Side-chain edits in a nanobody modelled against a Xanthomonadales aminotransferase

Target, an aminotransferase from Xanthomonadales: MMALYWNGRPATLQDLAVPALRNDGHFTTFQLRERAVLGLDLHLQRLDEASRALFGIGLDPDRVRASLRAAVVETGVRDATVRITVVPSALDAQVPLGLLVALSPPAEPGVGPLRLRSFVFQRDTPTIKHVGTFAQFQRQRLAREAGADDALFVDGQGEVVEGSVWNLGLWDGVTVAWPQADALRGTRERLLQAGLAALGVPQAVRPVMLAELDSGMAAFTCNARGQQLIGDVDGRALTVDPGLLALLDRALGTQPRTVVA

Starting nanobody (both chains numbered sequentially): EVQLVESGGGLVQPGGSLRLSCAASGFTFRLEDMSWVRQAPGKGLEWVSYIFFRGSNTNYADSVKGRFTISRDNSKNTLYLQMNSLRAEDTASYYCARDFGSWGILDVWGQGTLVTVSS

Here is the predicted structure of the unmutated complex.
């Protein structure tokens, strides 16, 4: 951990006890590169919407920008992984929502394809990126113990929902298909959707059956860290198409980056 | 107690090679993804390389691709970085870190080992 900032200032132990003991919050994660953030407005909008939905209290995007800027300027970092956690706090009656900005070293995804194990599971309150992440990490650990790399979630009907900490898309060589499910619409997914539209690449949002993930299909994961190809699900091989990653990188290249400081 | 201890740094001429090691203890190393990061004098942290827990999936920063190789030996709880064709701009303190890539958090890292590339 390079730095922890609470409400725009270096965090104390008392500040950190709030998110550590009150597991009633939500967050966003992104990469800071040359002090700029891809899709910053989408991250800020998600934090405000989740705060309104969970706590009945909006979260002013200018307050979040100021807290992030303070952390970046005071530490002097240019590149970092940023997590912003929002949690109710009674430490200051005039600041009912605490902001924890965590800076850690920058990161990128692995290059090689992932091996996935499927689980019948859906997150509680699935459209919010809340801190109730135990079940996601437990299933990731179970997948790794069983010789896979990560967990893919399906509903009781066998429809694909999301991964442990990522969204996914399918590629048939012409059209990108996105699973239609009660899941978080991740910021990277939204950016890729907008970028693919800007490139004129056809897209569909539809139910995706687990059985479709086979040798006739390519697929990828996406989250704030990046994209990775899916090579296998439950021992069934998929098509691994390196040109897909290049297409997704071009799509992201059409999307706005915002300088933070 | 969770610990990461880097070693293998030193002074090397441009074009030379070094191999960094990272000894891990206090956690289940074979189930954790790992990264190398570096910090040049007076500069911020730069991600260098990433490796999956099984060693089968890696990635590198563009500045080091083709010159550096990350690897791991899960039977010895050790992470490695082979650095070839070293350049002056590779001069930095190198840190190994446990990588929770899904959270975007490197939650444990070592004390670092200094690599100096100089004529």
């Amino acid at each position: 951990m390079m730095a922890l900032y609470w409400n725009g200032r270096p965090a104390t132990l008392q500040d950190l006890a709030v998110p550590a003991l009150r597991n009633d919050g939500h967050f966003t994660t992104f990469q800071l590169r040359e002090r700029a953030v891809l899709g910053l407005d989408l991250h800020l909008q998600r934090l405000d919407e989740a705060s309104r939905a969970l706590f009945g209290i909006g979260l002013d995007p200018d307050r979040v920008r100021a807290s992030l800027r303070a952390a970046v300027v005071e530490t002097g970092v240019r590149d970092a992984t940023v997590r912003i956690t929002v949690v109710p706090s009674a430490l200051d009656a005039q600041v009912p929502l605490g902001l924890l900005v965590a800076l850690s070293p920058p990161a990128e995804p692995g290059v090689g394809p992932l091996r996935l194990r499927s689980f019948v599971f859906q997150r509680d309150t699935p459209t919010i990126k809340h801190v109730g992440t135990f079940a996601q990490f437990q299933r990731q650990r179970l997948a790794r113990e069983a010789g896979a790399d990560d967990a893919l979630f399906v509903d009781g009907q066998g429809e694909v929902v999301e991964g442990s900490v990522w969204n996914l898309g399918l590629w048939d060589g012409v059209t990108v298909a996105w699973p239609q499910a009660d899941a978080l619409r991740g910021t990277r997914e939204r950016l890729l959707q907008a970028g693919l539209a800007a490139l004129g690449v056809p897209q569909a949002v539809r139910p995706v059956m687990l059985a479709e993930l086979d040798s006739g299909m390519a697929a990828f994961t996406c989250n704030a860290r990046g994209q990775q190809l899916i090579g296998d699900v439950d021992g069934r091989a998929l098509t691994v198409d390196p040109g897909l990653l290049a297409l997704l990188d071009r799509a992201l290249g059409t999307q706005p980056r915002t300088v933070v400081a | 107690e969770v610990q990461l201890v880097e070693s293998g740094g030193g002074l090397v001429q441009p074009g030379g090679s070094l191999r960094l090691s990272c000894a891990a203890s206090g956690f289940t190393f074979r189930l954790e993804d790992m990264s190398w990061v570096r910090q040049a004098p007076g500069k911020g942290l730069e991600w260098v390389s990433y490796i999956f827990f099984r060693g089968s999936n890696t990635n590198y920063a563009d500045s080091v691709k083709g010159r550096f190789t990350i690897s791991r030996d899960n039977s010895k709880n050790t992470l490695y970085l082979q650095m070839n064709s070293l350049r002056a701009e590779d001069t930095a303190s190198y840190y190994c870190a446990r990588d929770f890539g899904s959270w975007g958090i490197l939650d444990v890292w070592g004390q670092g080992t200094l690599v100096t590339v100089s004529s």

All structures and binding effects here were computed, not measured, and could be mistaken.

1. Asp33 to Tyr (CDR1) and Asn59 to Val (CDR2). In silico, this mutant's affinity fell far below that of the starting design, which remained the current lead. Asp33 had formed a salt bridge with target Arg144, and Asn59 had hydrogen-bonded to the backbone of target Pro109. Neither new side chain could reproduce its predecessor's interaction, but the mutant could not be placed reliably, so the cause remained uncertain.

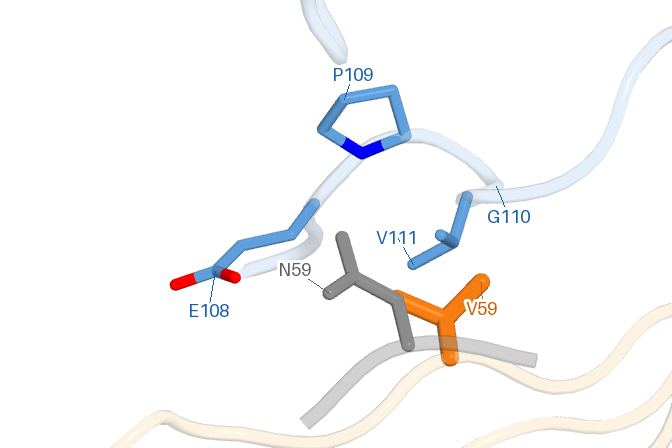
Asn59 to Val beside target Glu108 to Val111, with the old side chain gray, the new one orange and target residues blue. The close-ups each come from a single predicted structure, whose polar contacts are dashed; some don't hold up in repeat predictions, and the text doesn't count them.

2. Gly101 to Thr and Ile105 to Trp (both CDR3). The predicted effect was to improve binding, and the mutant became the current lead. Gly101 had only grazed target Arg225, whereas Thr101 hydrogen-bonded to it and packed against target Ala107. Ile105 had lain loosely near target Thr81, Arg83 and Ser104; the larger Trp reached target Met1. Either edit may have helped by filling underused space, although binder Gly104 lost a backbone hydrogen bond to target Ser104.

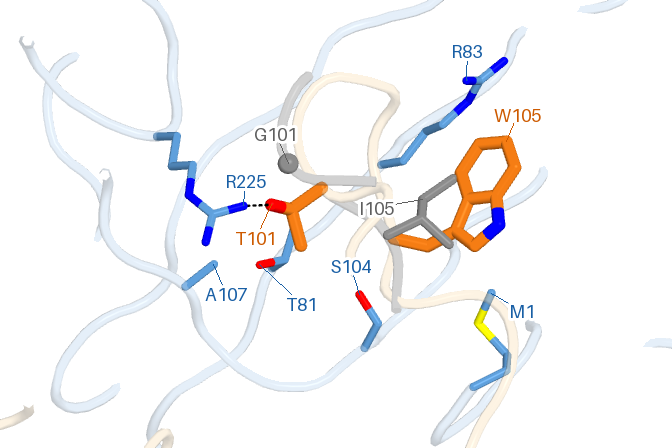
Ile105 to Trp and Gly101 to Thr, with target Met1, Thr81, Arg83, Ser104, Ala107 and Arg225.

3. Asp99 to Glu and Trp103 to Glu (both CDR3). These edits were predicted to make little difference to binding and were not kept. The longer acid at 99 preserved the salt bridge with target Arg225. Trp103 had touched target Arg83, Thr133, Gln136, Phe137 and Val165, of which Glu103 retained only Val165. New contacts may have compensated: binder Trp105 packed against target Thr81 and Ala102, and binder Thr101 made a backbone hydrogen bond to target Gln140.

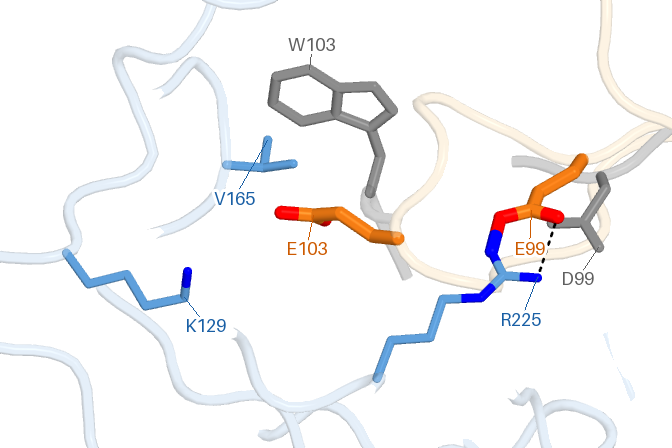
Trp103 to Glu and Asp99 to Glu near target Lys129, Val165 and Arg225, with the old binder laid onto the new pose.

4. Leu31 to Asp (CDR1) and Gly104 to Thr (CDR3). Modelled affinity declined relative to the current lead, which was retained. Leu31 had packed against target Arg144 and Glu145 and made a backbone hydrogen bond to Arg144; Asp31 scarcely reached that arginine despite its complementary charge. Thr104 gained packing against target Thr29 and a backbone hydrogen bond to target Ser104, but the losses at 31 and elsewhere may have outweighed these.

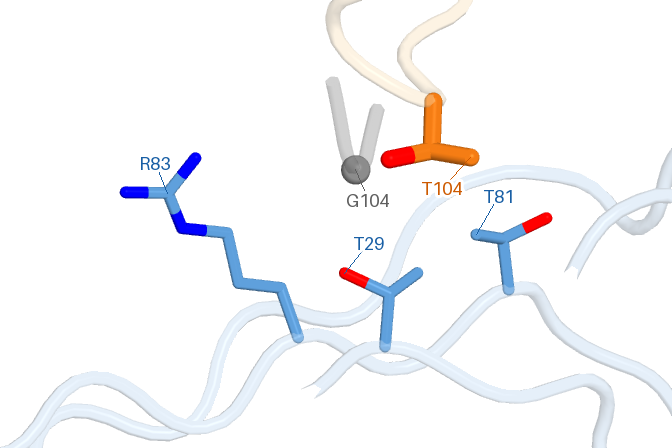
Gly104 to Thr, with target Thr29, Thr81 and Arg83.

5. Gly104 to Pro and Leu106 to Lys (both CDR3). The computed effect was to reduce binding, and both edits were dropped. Pro104 packed against target Arg83, which the glycine had only brushed. Leu106, however, had rested on target Pro105, and Lys106 found no steady partner. A charged side chain plausibly suited that nonpolar ring poorly, though proline could also have constrained the binder's loop.

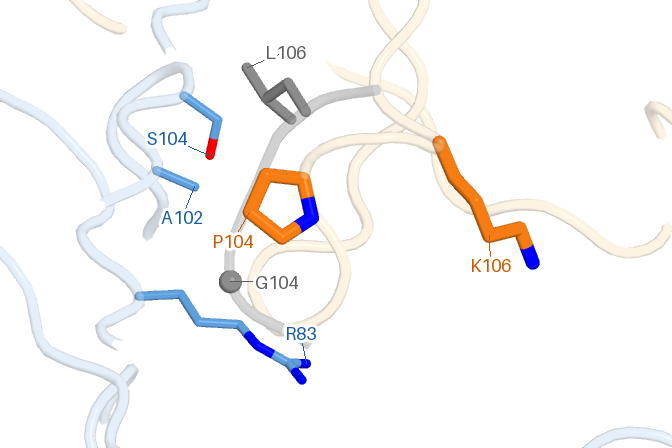
Gly104 to Pro and Leu106 to Lys near target Arg83, Ala102 and Ser104, with the old binder laid onto the new pose.

6. Asn57 to Phe (CDR2) and Ser102 to Ala (CDR3). The pair was expected to leave binding essentially unchanged, and the current lead stood. Phe57 gave up the asparagine's hydrogen bond to the backbone of target Gly112 but lay against both Gly110 and Gly112, perhaps a fair exchange, since glycines leave the backbone exposed to a flat ring. Ala102 loosened the serine's contact with target Val165.

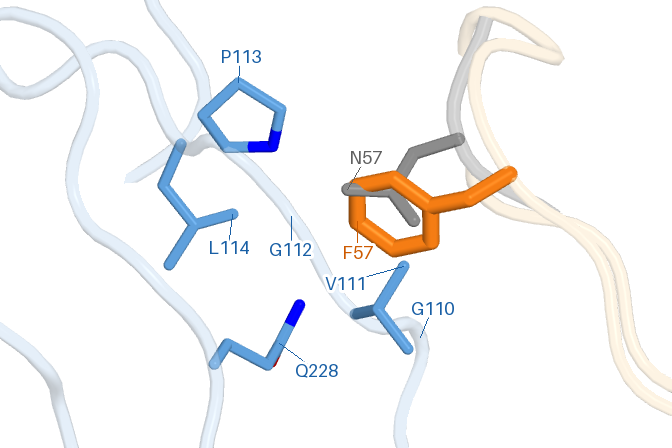
Asn57 to Phe, with target Gly110 to Leu114 and Gln228.

7. Tyr50 to Phe (CDR2) and Gly104 to Gln (CDR3). In silico, affinity improved, and this mutant became the current lead. Without the hydroxyl, Phe50 still packed against target Pro109 and Gly110 but no longer against Arg225. Gln104, like the glycine, made only glancing contacts, now extending to target Lys129, Val165, Asn223 and Arg225. Neither change clearly explained the gain. It may have been indirect, as binder Ser102 acquired a hydrogen bond to target Gln140 and packing against Phe137, while binder Trp105 settled against target Ala102.

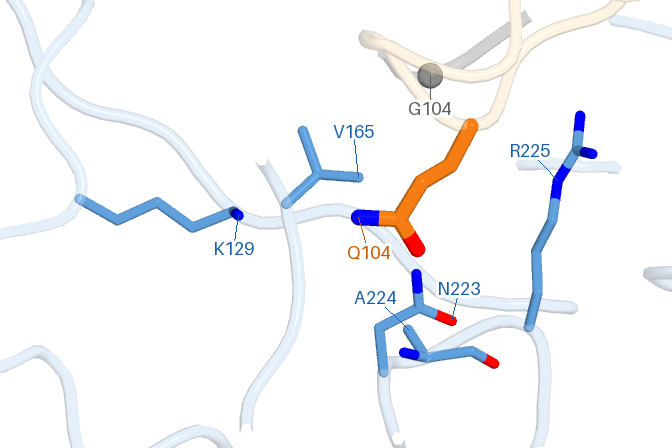
Gly104 to Gln near target Lys129, Val165 and Asn223 to Arg225, with the old binder laid onto the new pose.

8. Asn59 to Tyr (CDR2) and Leu106 to Arg (CDR3). The predicted effect was a large loss of binding, and neither edit was kept. No dependable arrangement of the complex emerged. Tyr59 removed the amide that had bonded to the backbone of target Pro109, and Arg106 put a charge where leucine had packed against target Pro105 and Ala107. Either could have been responsible.

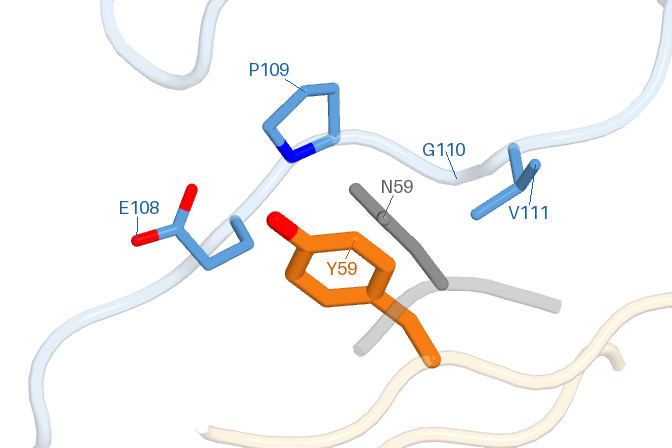
Asn59 to Tyr, with target Glu108 to Val111.

9. Leu31 to Ser (CDR1) and Leu106 to Trp (CDR3). These edits were predicted to impair binding severely, leaving the current lead in place. The mutant's position on the target was unresolved. Leu31 had bonded to target Arg144 through the backbone, which a small polar side chain might have positioned differently. Trp106 was hydrophobic but may have been too bulky for the space beside target Pro105 and Ala107.

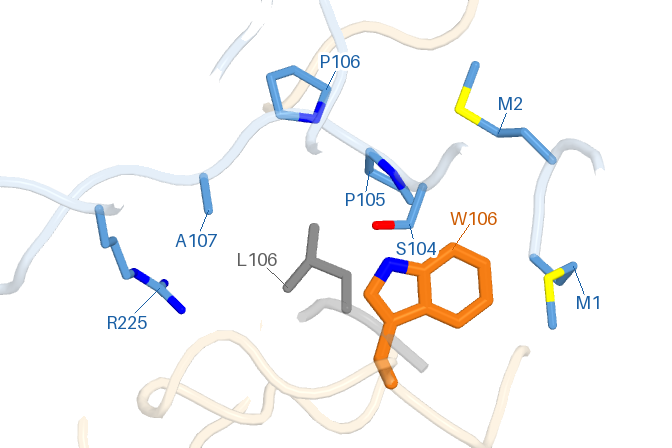
Leu106 to Trp, with target Met1, Met2, Ser104 to Ala107 and Arg225.

10. Trp103 to Gln and Leu106 to Lys (both CDR3). Computed affinity fell below that of the current lead, and the mutant was set aside. Gln103 kept the tryptophan's contact with target Phe137, whereas Lys106 lost the leucine's packing against target Pro105 and Ala107. Lysine had also disengaged in mutant 5, making it the likelier cause, although it was never tested alone.

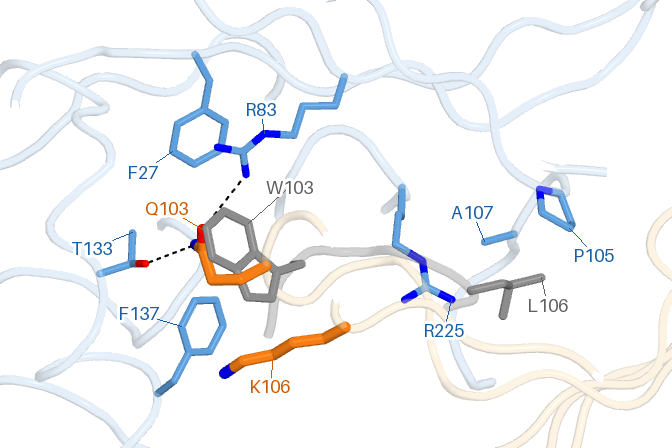
Trp103 to Gln and Leu106 to Lys, with target residues including Pro105, Ala107, Thr133 and Phe137.

11. Arg54 to Ile and Asn59 to His (both CDR2). The modelled effect was to reduce binding sharply, so the current lead was unchanged. No trustworthy complex was obtained. Arg54 had formed a salt bridge with target Asp149, despite lying near the like-charged target Arg115, and isoleucine could not replace it. Histidine can donate a hydrogen bond, but its ring may not have matched the geometry of Asn59 at the backbone of target Pro109.

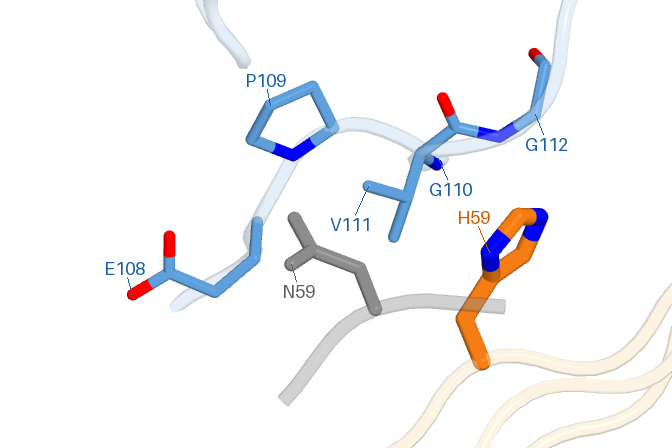
Asn59 to His, with target Glu108 to Gly112.

12. Phe52 to Leu (CDR2) and Leu106 to Val (CDR3). This pair was predicted to improve binding, and it was carried forward in the current lead. Leu52 kept the phenylalanine's contact with target Asp149 but lost that with Leu114. Val106 gave up target Ala107, stayed on Pro105 and gained a backbone hydrogen bond to Ser104, while binder Trp105 gained packing against target Leu103. A compact nonpolar residue at 106 may have let CDR3 approach this target strand more closely, though Leu52 could also have contributed.

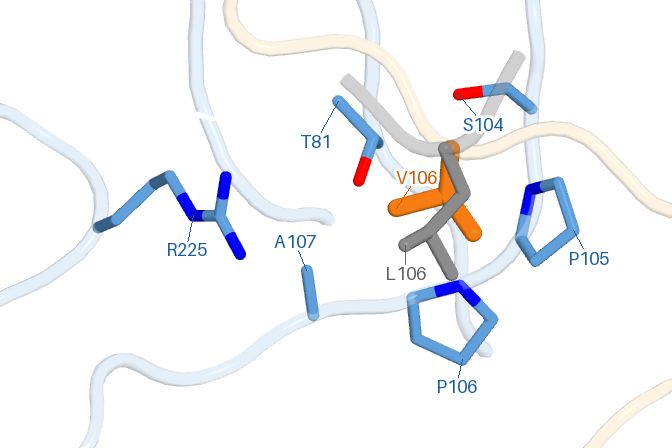
Leu106 to Val, with target Thr81, Ser104 to Ala107 and Arg225.

13. Phe53 to Ile and Thr58 to Gln (both CDR2). In silico, affinity dropped far below that of the current lead, and the edits were discarded. Phe53 had spanned target Arg144 and Asp149, whereas the shorter, branched Ile reached only Arg144. Gln58 preserved the threonine's backbone-to-backbone hydrogen bond with target Val111, which pointed tentatively to position 53. CDR3 also lost its recently gained contacts with target Leu103 and Ser104, suggesting a wider shift.

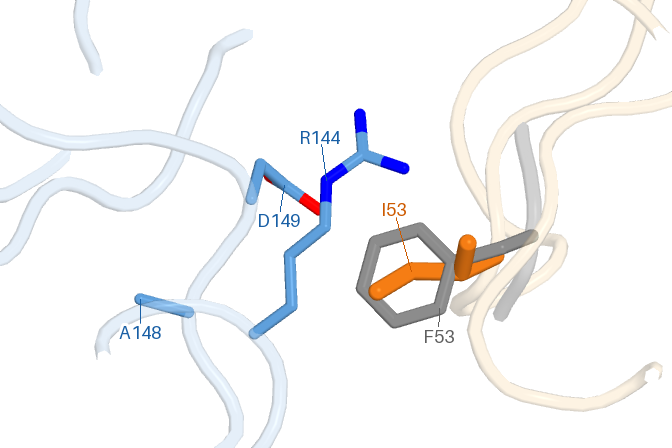
Phe53 to Ile, with target Arg144, Ala148 and Asp149.

14. Asp33 to Tyr (CDR1) and Asn57 to Met (CDR2). The predicted effect was to weaken binding greatly, and the current lead was kept. The mutant could not be positioned with any certainty. Met57 lacked the amide of asparagine, which had hydrogen-bonded to the backbone at target Gly112 and Pro113. Since Phe57 had been tolerated in mutant 6, removal of the salt bridge between Asp33 and target Arg144 was the stronger suspect.

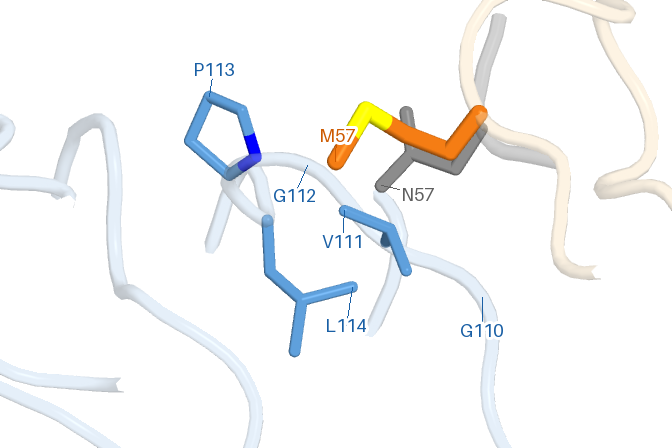
Asn57 to Met near target Gly110 to Leu114, with the mutant laid onto the earlier design's pose.

15. Asp33 to Asn (CDR1) and Phe50 to Glu (CDR2). These edits were expected to impair binding heavily and were not adopted. No reliable binding mode was found. Asn33 kept the size of aspartate but not the charge that had paired with target Arg144. Glu50 replaced a ring lying against target Pro109 and Gly110 with an acid near target Glu108, so lost packing or repulsion may also have mattered.

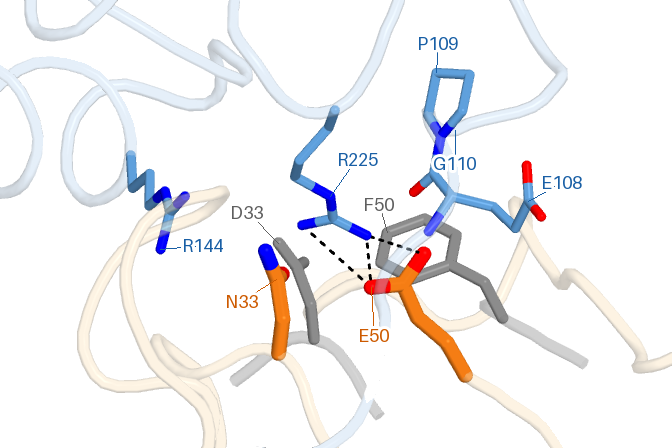
Phe50 to Glu and Asp33 to Asn, with target Glu108 to Gly110, Arg144 and Arg225.

16. Asn59 to Thr (CDR2) and Ser102 to Gly (CDR3). Modelled affinity declined steeply, and the current lead remained. Thr59 still touched target Gly110 but lost the asparagine's packing against Val111 and its hydrogen bond to the Pro109 backbone, perhaps being too short. Gly102 lost the serine's hydrogen bond to target Gln140 and only skimmed Phe137. Both sites thus gave up a polar contact, and their effects could not be separated.

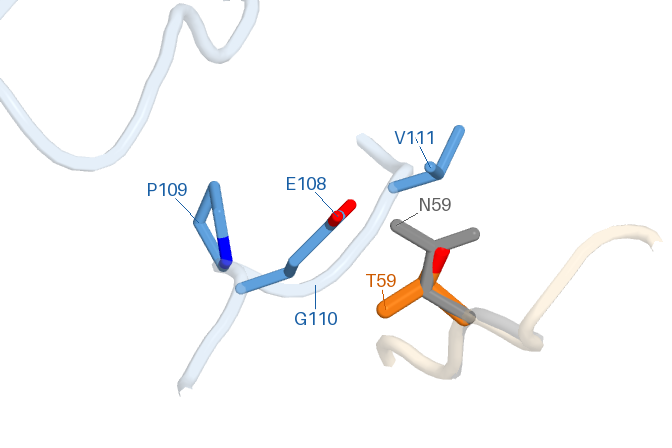
Asn59 to Thr, with target Glu108 to Val111.

The best design overall was mutant 12, carrying Tyr50 to Phe, Phe52 to Leu, Gly101 to Thr, Gly104 to Gln, Ile105 to Trp and Leu106 to Val. It had a confidently modelled interface and was predicted to bind far better than the starting nanobody.

Final sequence: EVQLVESGGGLVQPGGSLRLSCAASGFTFRLEDMSWVRQAPGKGLEWVSFILFRGSNTNYADSVKGRFTISRDNSKNTLYLQMNSLRAEDTASYYCARDFTSWQWVDVWGQGTLVTVSS

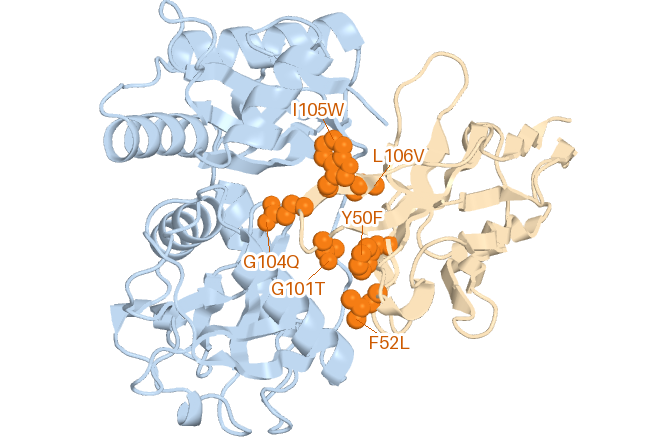
The whole final complex, with the target pale blue, the binder pale orange and side chains differing from the start as orange spheres.

Because edits came in pairs, the preference at any single position remained an inference. The predictions favored keeping the binder's charged partners for the target: Asp33 for Arg144, Arg54 for Asp149, and an acid at 99 for Arg225. Along the target loop from Pro106 to Pro113, they favored aromatic packing from binder Trp47 and Phe50, backbone pairing from residue 58, and the amide of Asn59. They also favored binder Leu31 and Phe53 beside target Arg144, binder Ser102 at target Gln140, and Gln over Thr or Pro at binder position 104. Against target Ala102 to Pro105, the preferred binder residues were a large aromatic at 105 and a compact hydrophobe at 106. Binder positions 57 and 103 appeared more tolerant. The changes to avoid, on these predictions, were removing the charge at 33, replacing Asn59, putting small polar residues at 31, and placing Lys, Arg or Trp at 106.